# Reshaping a nanobody against peptide deformylase

This site on bacterial peptide deformylase poses a mixed chemical problem. Its strands offer hydrophobic side chains and backbone groups amid acidic and basic residues. A binder must cover the greasy parts while replacing the hydrogen bonds that polar groups otherwise make with water.

Target: MAILPICKYPDPVLAEKCAEIDRVDDELRRLAQDMIDTMYDAPGVGLAAPQVGRAIRMVVVDTAEDDKRGTPMVLINPRVVAKRGQLVWDEACLSVPDYRADVVRASEVVVEAGDLEGNDLRIEAEGLTAVCLQHEIDHLDGVLFLDHISSLKRAMYRKRRLKQLRRDGQ

Starting nanobody: QVQLQESGGGLVQAGGSLRLSCVASGRISSIALGVWFRQAPGKERKFVAAITRSATSYAESVKGRFTISRDNAKNTVHLQMNSLKPEDTAVYYCHSGFEDSFGYYWGKGTQVTVSS

Predicted complex (target, then binder):
Amino acid sequence: MAILPICKYPDPVLAEKCAEIDRVDDELRRLAQDMIDTMYDAPGVGLAAPQVGRAIRMVVVDTAEDDKRGTPMVLINPRVVAKRGQLVWDEACLSVPDYRADVVRASEVVVEAGDLEGNDLRIEAEGLTAVCLQHEIDHLDGVLFLDHISSLKRAMYRKRRLKQLRRDGQ
Amino acid sequence: QVQLQESGGGLVQAGGSLRLSCVASGRISSIALGVWFRQAPGKERKFVAAITRSATSYAESVKGRFTISRDNAKNTVHLQMNSLKPEDTAVYYCHSGFEDSFGYYWGKGTQVTVSS
């Protein structure tokens, strides 16, 4: 078990288009477990591999209620194959410190992916899970929730974040 | 520590109304997100309604019958449920996030039973 460092905006890895995963080996399984442990420790309901410095197409998600958490999804090469409806959700991200914003998402999605066993998955999701899947899959394309808000709000956050980093000696 | 407590559930006849409340306590700021989910026996938890600073959103099955609202002064999210149907029978869970905290919180649920 390892708790991995979480990359923070504006770390360049968060803007990378991540590589497809060709095969699931023991190294990938260890990374998936470390990502799961990191997600629970933070805590969060999802985590994408670029958030832990690995530009590959893997995400972990567990949107279950508090006392039923512990059965996460691990998604390999996930993609949204269908979207329907809209909702507005207040989003936050482990990689975007001290910020939350309203983001428009599809209210329902269908995601296709592989799992750690090599099986094909088809996930129909709504509500929180739909939001989480869209959020995490965006990371694999170098897209943050900041990219879905107004350019003014994004610029204000960037200015504040850079000021904070200079104060912290970075 | 933030704690969410639902209330207002109960038994009601089809066509009736109930008003659910979810009160947040602890060190909290304004409500950034208030959500109601519901879970029928043996089913997965399903989205019902959400409220943010700028918008409300509803599942298609409840649109026009349910109204979500919030009272930031009391750190409370409400769900007004009208024209209730037997298929609305479920445990209703509140799920909320706050402006100055990371993460989201769940309540423990309140039972709504709609008899025909």
């Amino acid at each position: 078990m390892a708790i991995l460092p979480i990359c923070k905006y504006p770390d360049p890895v968060l803007a990378e288009k991540c590589a497809e995963i060709d095969r699931v080996d023991d190294e990938l399984r260890r990374l998936a477990q470390d990502m799961i442990d990191t997600m629970y420790d933070a805590p969060g309901v999802g985590l994408a591999a670029p958030q832990v410095g690995r530009a590959i197409r893997m995400v972990v998600v567990d949107t279950a209620e508090d006392d039923k958490r512990g059965t996460p999804m691990v998604l390999i090469n996930p993609r949204v194959v269908a979207k329907r409806g809209q909702l507005v959700w207040d989003e936050a991200c482990l990689s975007v410190p001290d910020y939350r914003a309203d983001v428009v998402r599809a209210s329902e999605v269908v995601v296709e992916a592989g799992d750690l066993e090599g099986n094909d998955l088809r996930i129909e999701a709504e509500g929180l899970t739909a939001v989480c899947l869209q959020h995490e899959i965006d990371h694999l394309d170098g897209v943050l929730f900041l990219d879905h808000i107004s350019s003014l709000k994004r610029a204000m956050y960037r200015k504040r974040r850079l000021k904070q980093l200079r104060r912290d000696g970075q | 520590q933030v704690q969410l407590q639902e209330s207002g559930g109960g038994l009601v006849q089809a066509g009736g109304s109930l008003r659910l409340s979810c009160v947040a306590s602890g060190r909290i700021s304004s409500i950034a997100l208030g959500v109601w989910f519901r879970q029928a026996p043996g089913k997965e938890r399903k989205f019902v309604a959400a409220i943010t600073r700028s918008a409300t959103s509803y599942a298609e099955s409840v649109k026009g019958r349910f109204t979500i609202s919030r009272d930031n002064a009391k750190n409370t999210v409400h769900l007004q449920m009208n024209s209730l149907k037997p298929e609305d029978t479920a445990v209703y869970y509140c799920h909320s996030g706050f402006e100055d905290s990371f993460g989201y919180y769940w309540g423990k649920g309140t039972q709504v039973t709609v008899s025909s």

All structures and binding effects described here are computed rather than measured. Numbering runs sequentially along each chain, not by an antibody scheme. Each mutant is compared with the working design, the best so far, and its changes carry forward only if it ranks better.

## S54->F

In the binder's CDR2, S54 hydrogen-bonds to target D102 through both side chain and backbone. The mutant ranks worse and has no reliable pose. Phenylalanine lacks the hydroxyl and may crowd the aspartate.

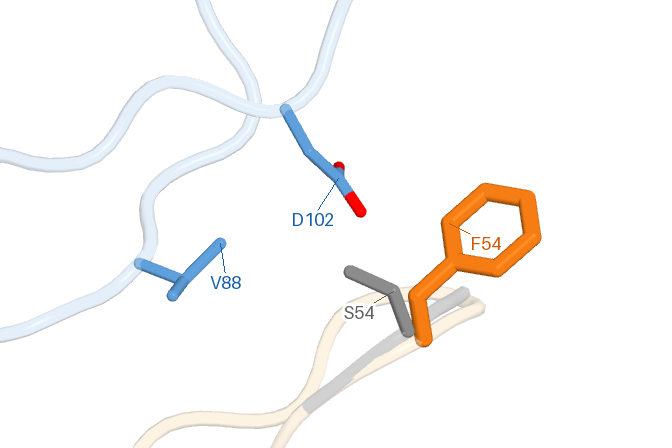
S54->F overlaid on the earlier pose near target V88 and D102, with the old side chain gray, the new orange and target residues blue. Here and below, any dashes link polar atoms that lie close in one sampled model; only those that persist from model to model count as bonds in the text.

## A50->V and T52->M

Both binder residues rest against target W89, and T52 also touches V88 and hydrogen-bonds to D102. Predicted binding is weaker. The placement is uncertain, but added bulk or the missing hydroxyl could be responsible.

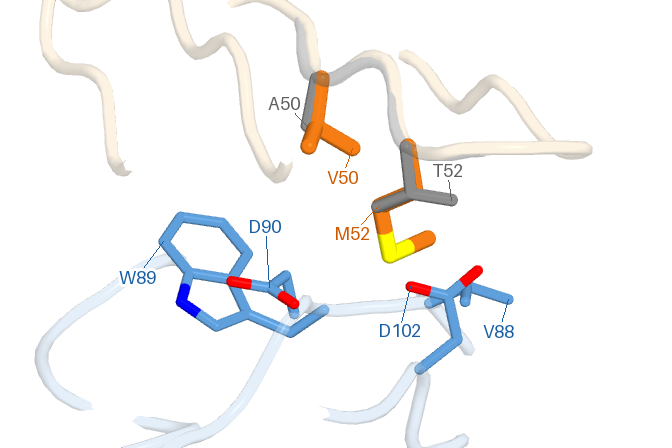
A50->V and T52->M overlaid on the earlier pose near target V88, W89, D90 and D102.

## L33->F and F102->L

Binder L33 contacts target W89 and D90, while F102 covers target A92, C93 and L94. The pair is predicted to be damaging. No dependable structure emerges to show which change matters.

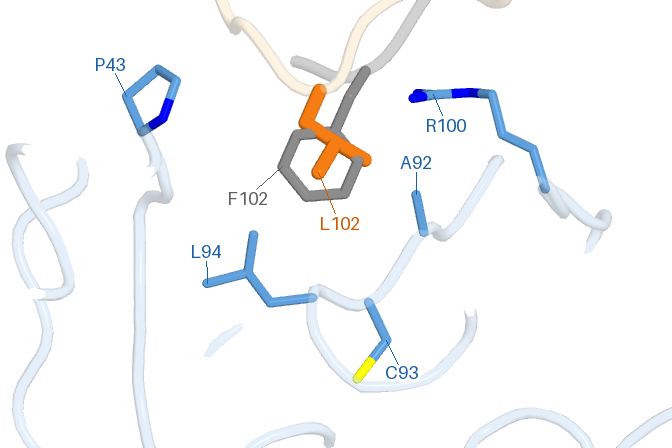
F102->L near target A92, C93 and L94.

## E99->Y and F102->S

In CDR3, E99 grazes target R100, and F102 lies against the target's A92–L94 loop. The predicted effect is negative, with the pose unresolved. Serine may surrender the ring's packing without replacing it, though tyrosine could also contribute.

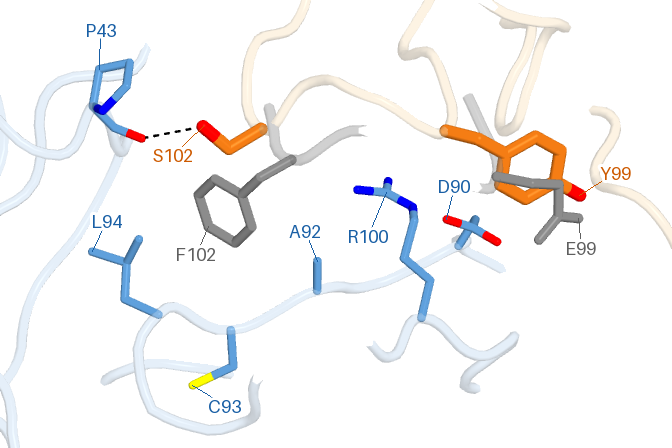
E99->Y and F102->S near target A92, C93, L94 and R100.

## S57->N

S57 in CDR2 touches target L87 and hydrogen-bonds to the V88 backbone. This mutant ranks better and becomes the working design. Asparagine makes the same contacts, so they do not explain the gain.

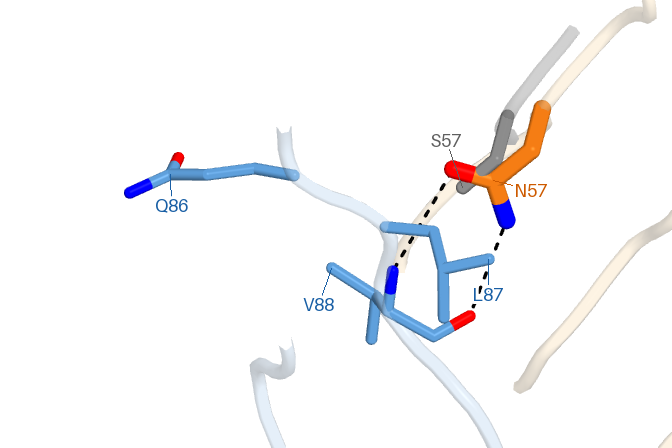
S57->N beside target Q86, L87 and V88.

## D100->W

Binder D100, in CDR3, has no persistent contact with the target. The mutant ranks far worse and cannot be placed reliably. Lost contacts offer no explanation, but a large indole might disturb the loop's shape.

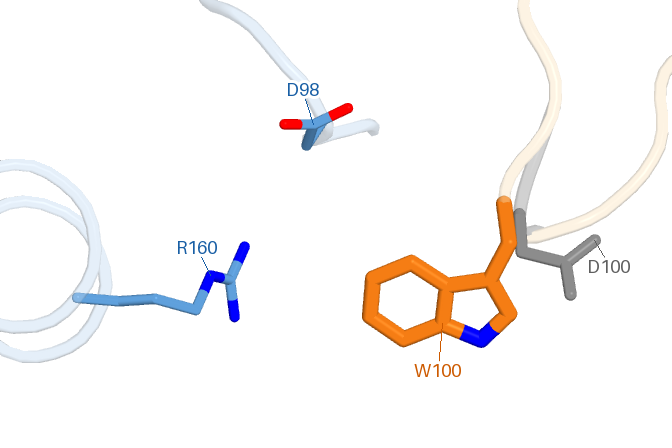
D100->W near target D98 and R160.

## N57->S, G97->R, F102->N and G103->Q

Binder N57 bonds to the target's V88 backbone, both glycines skim target R100, and F102 covers the A92–L94 loop. Together the changes are predicted to be damaging.

The pose shifts, exchanging several framework contacts. S57 keeps the backbone bond, N102 hydrogen-bonds to target R100, and Q103 brushes target D66. R97 forms a salt bridge with target D90 but lies against R100, where repulsion may offset the attraction.

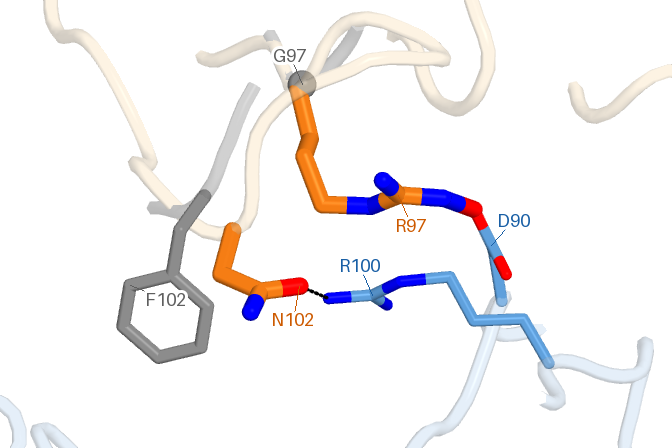
G97->R and F102->N near target D90 and R100, with the old binder overlaid on the new pose.

## S54->H

Binder S54 still makes its hydrogen bonds to target D102. With histidine, predicted binding is far weaker and no trustworthy pose results. Both a polar ring and a nonpolar one fare poorly here, suggesting that serine's small size matters.

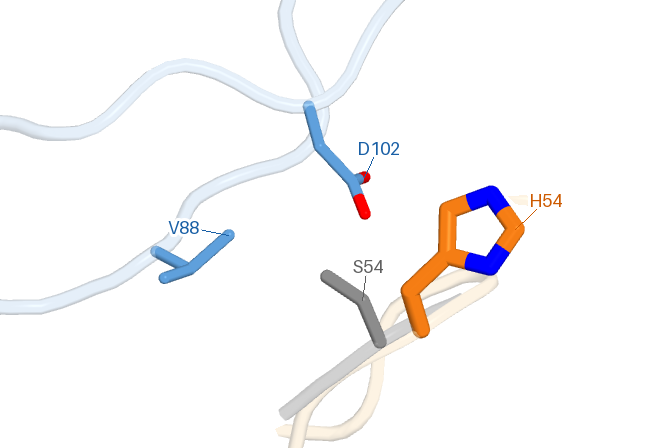
S54->H beside target V88 and D102.

## L33->Y and D100->G

L33 in CDR1 lies against target W89 and D90, while binder D100 lacks a steady partner. The pair is predicted to be advantageous, and both changes are kept.

Y33 contacts target D90, and G100 lightly meets target D98, Y99 and R100. Binder Y104 loses its bond to the D90 backbone. An aromatic ring at 33 or a more flexible CDR3 could account for the gain.

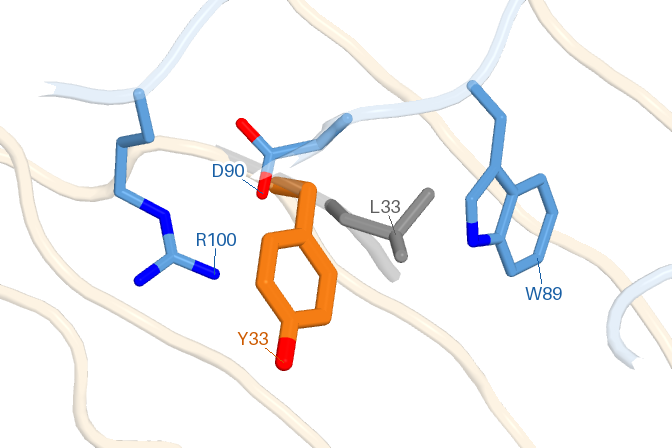
L33->Y near target W89, D90 and R100.

## F102->N

Binder F102 now rests on target G44, A92, C93 and L94. Predicted binding is stronger, so N102 enters the working design.

Asparagine hydrogen-bonds to the backbone of target C93, V96 and D98 and sits against P97. Framework F37 and R45 gain contacts with target E65 and D66, respectively. The amide probably satisfies backbone groups that a phenyl ring cannot. The same change appeared earlier in a losing combination, on a different background, so a group's outcome need not apply to each member.

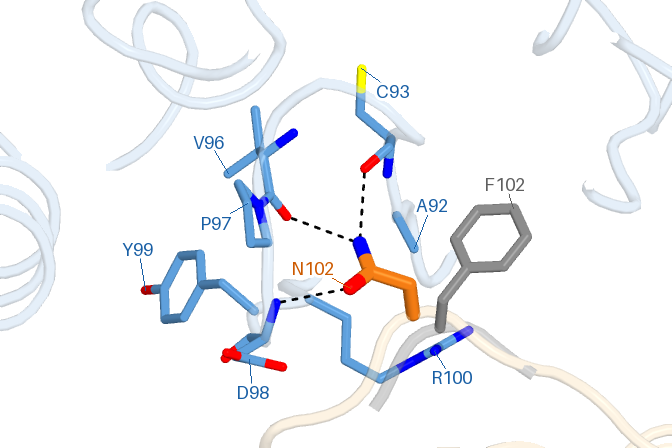
F102->N among target C93, V96, P97 and D98.

## A32->N, Y33->Q, R53->K and Y104->N

Binder A32 touches target R100, Y33 touches D90, and Y104 skims P43–V45 and R69. Binder R53 forms salt bridges with target D90 and D102. The mutant ranks worse.

N32 and Q33 gain hydrogen bonds to target D90, and N104 gains one to R100, but K53 only grazes D102. Losing both salt bridges plausibly outweighs the new bonds, since lysine's compact charged tip spans two carboxylates less readily than arginine's broad one.

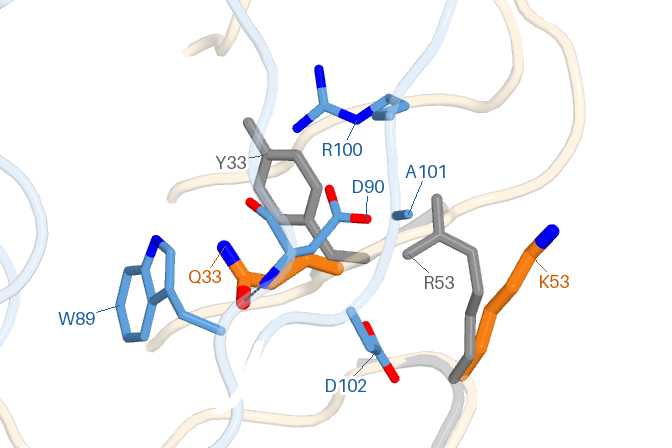
R53->K and Y33->Q near target W89, D90, R100 and D102.

## R53->Y and G100->T

Binder R53 bridges target D90 and D102, while G100 brushes target D98 and Y99. The predicted effect is strongly negative, leaving no credible pose. Removing the positive charge between two acids is a likely cause, although threonine may also restrict CDR3.

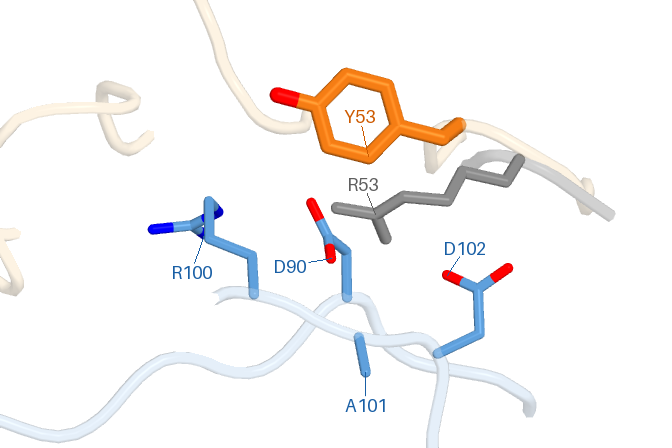
R53->Y near target D90, R100, A101 and D102.

## Y33->F, F98->M, G100->D and Y104->N

Binder Y33 rests on target D90. The others make only glancing contacts with the target: F98 with R100, G100 with D98 and Y99, and Y104 with P43–V45 and R69. The mutant ranks better, and all four changes carry forward.

F33 lies against target D90 and R100, M98 still only grazes R100, and N104 hydrogen-bonds to it. The restored binder D100, formerly unpaired, now forms a salt bridge with target R160. These polar links may drive the gain, but no change is isolated.

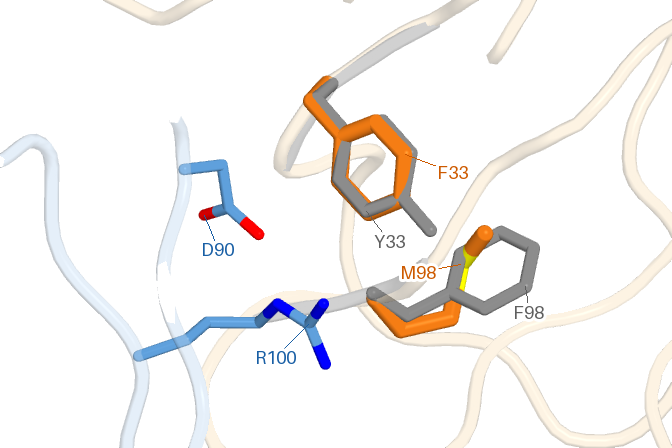
Y33->F and F98->M near target D90 and R100.

## F33->K, V35->W, M98->Q and N104->D

Binder F33 contacts target D90 and R100, and V35 contacts W89. M98 skims target R100, while N104 bonds to it. Predicted binding is far weaker, and the pose is undetermined. Tryptophan may collide with W89, and lysine may be repelled by R100.

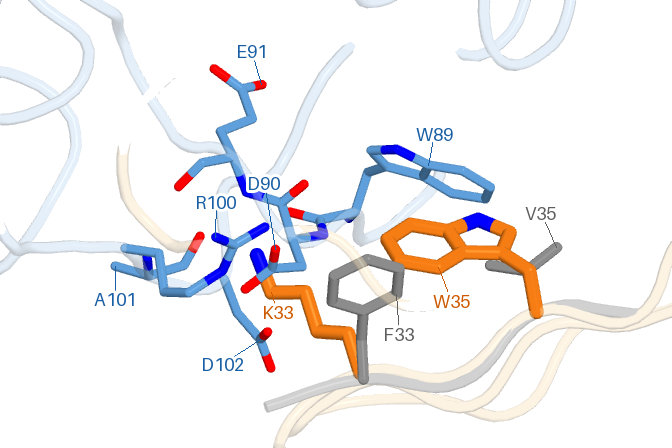
V35->W and F33->K overlaid on the earlier pose near target W89, D90 and R100.

## A32->G, T52->V, S54->P and D100->E

Binder A32 touches target R100, T52 and S54 hydrogen-bond to target D102, and D100 pairs with target R160. The combination is predicted to be severely damaging, with no reliable placement. Valine and proline lack hydroxyls, and proline also lacks a backbone NH, so the network around D102 probably suffers.

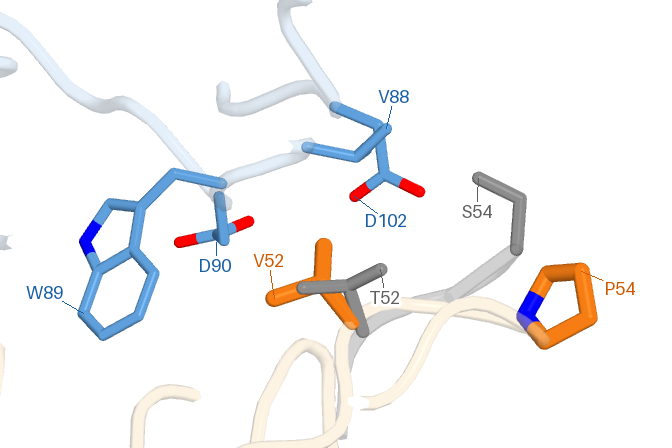
T52->V and S54->P overlaid on the earlier pose near target V88, W89 and D102.

## E99->D

Binder E99 makes only marginal contact with target R100. The shorter acid ranks worse. D99 has the same faint contact, which leaves the loss unexplained.

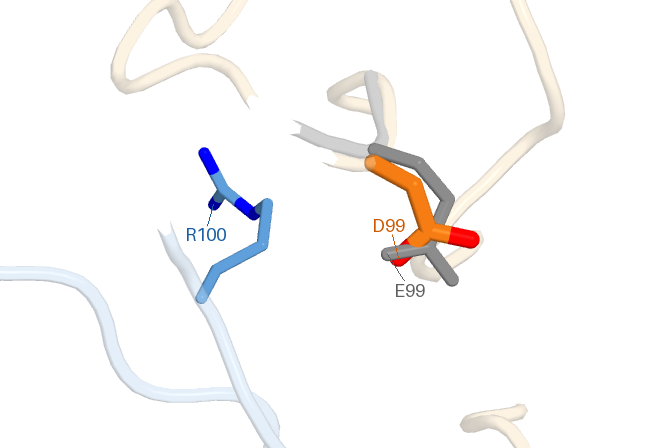
E99->D beside target R100.

## What this target wants from a binder

The best design overall comes from the mutant combining Y33->F, F98->M, G100->D and Y104->N. It ranks far better than the start and has a confidently predicted interface. Its net changes are L33->F, S57->N, F98->M, F102->N and Y104->N.

Final nanobody: QVQLQESGGGLVQAGGSLRLSCVASGRISSIAFGVWFRQAPGKERKFVAAITRSATNYAESVKGRFTISRDNAKNTVHLQMNSLKPEDTAVYYCHSGMEDSNGNYWGKGTQVTVSS

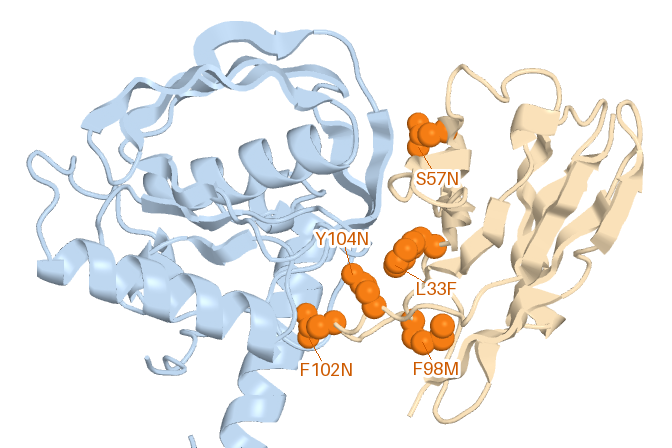
The final complex, with the target pale blue, the binder pale orange and side chains that differ from the start as orange spheres.

Along the target's strands, the predictions favor small hydroxyl side chains at binder 52 and 54 for target D102, arginine at 53 to bridge D90 and D102, and asparagine at 57 beside the V88 backbone. Compact V35 and A50 join F47 around target W89, while an aromatic ring at 33 covers D90.

In CDR3, they favor asparagine at 102 to bond with the target's loop backbone. Aspartate at 100 facing target R160 and asparagine at 104 facing target R100 also appear suitable, although their support comes from combined changes.

The predictions argue against rings at binder 54, tryptophan at 100 and shortening E99. Less directly, they discourage crowding target W89 or removing the partners of target D102.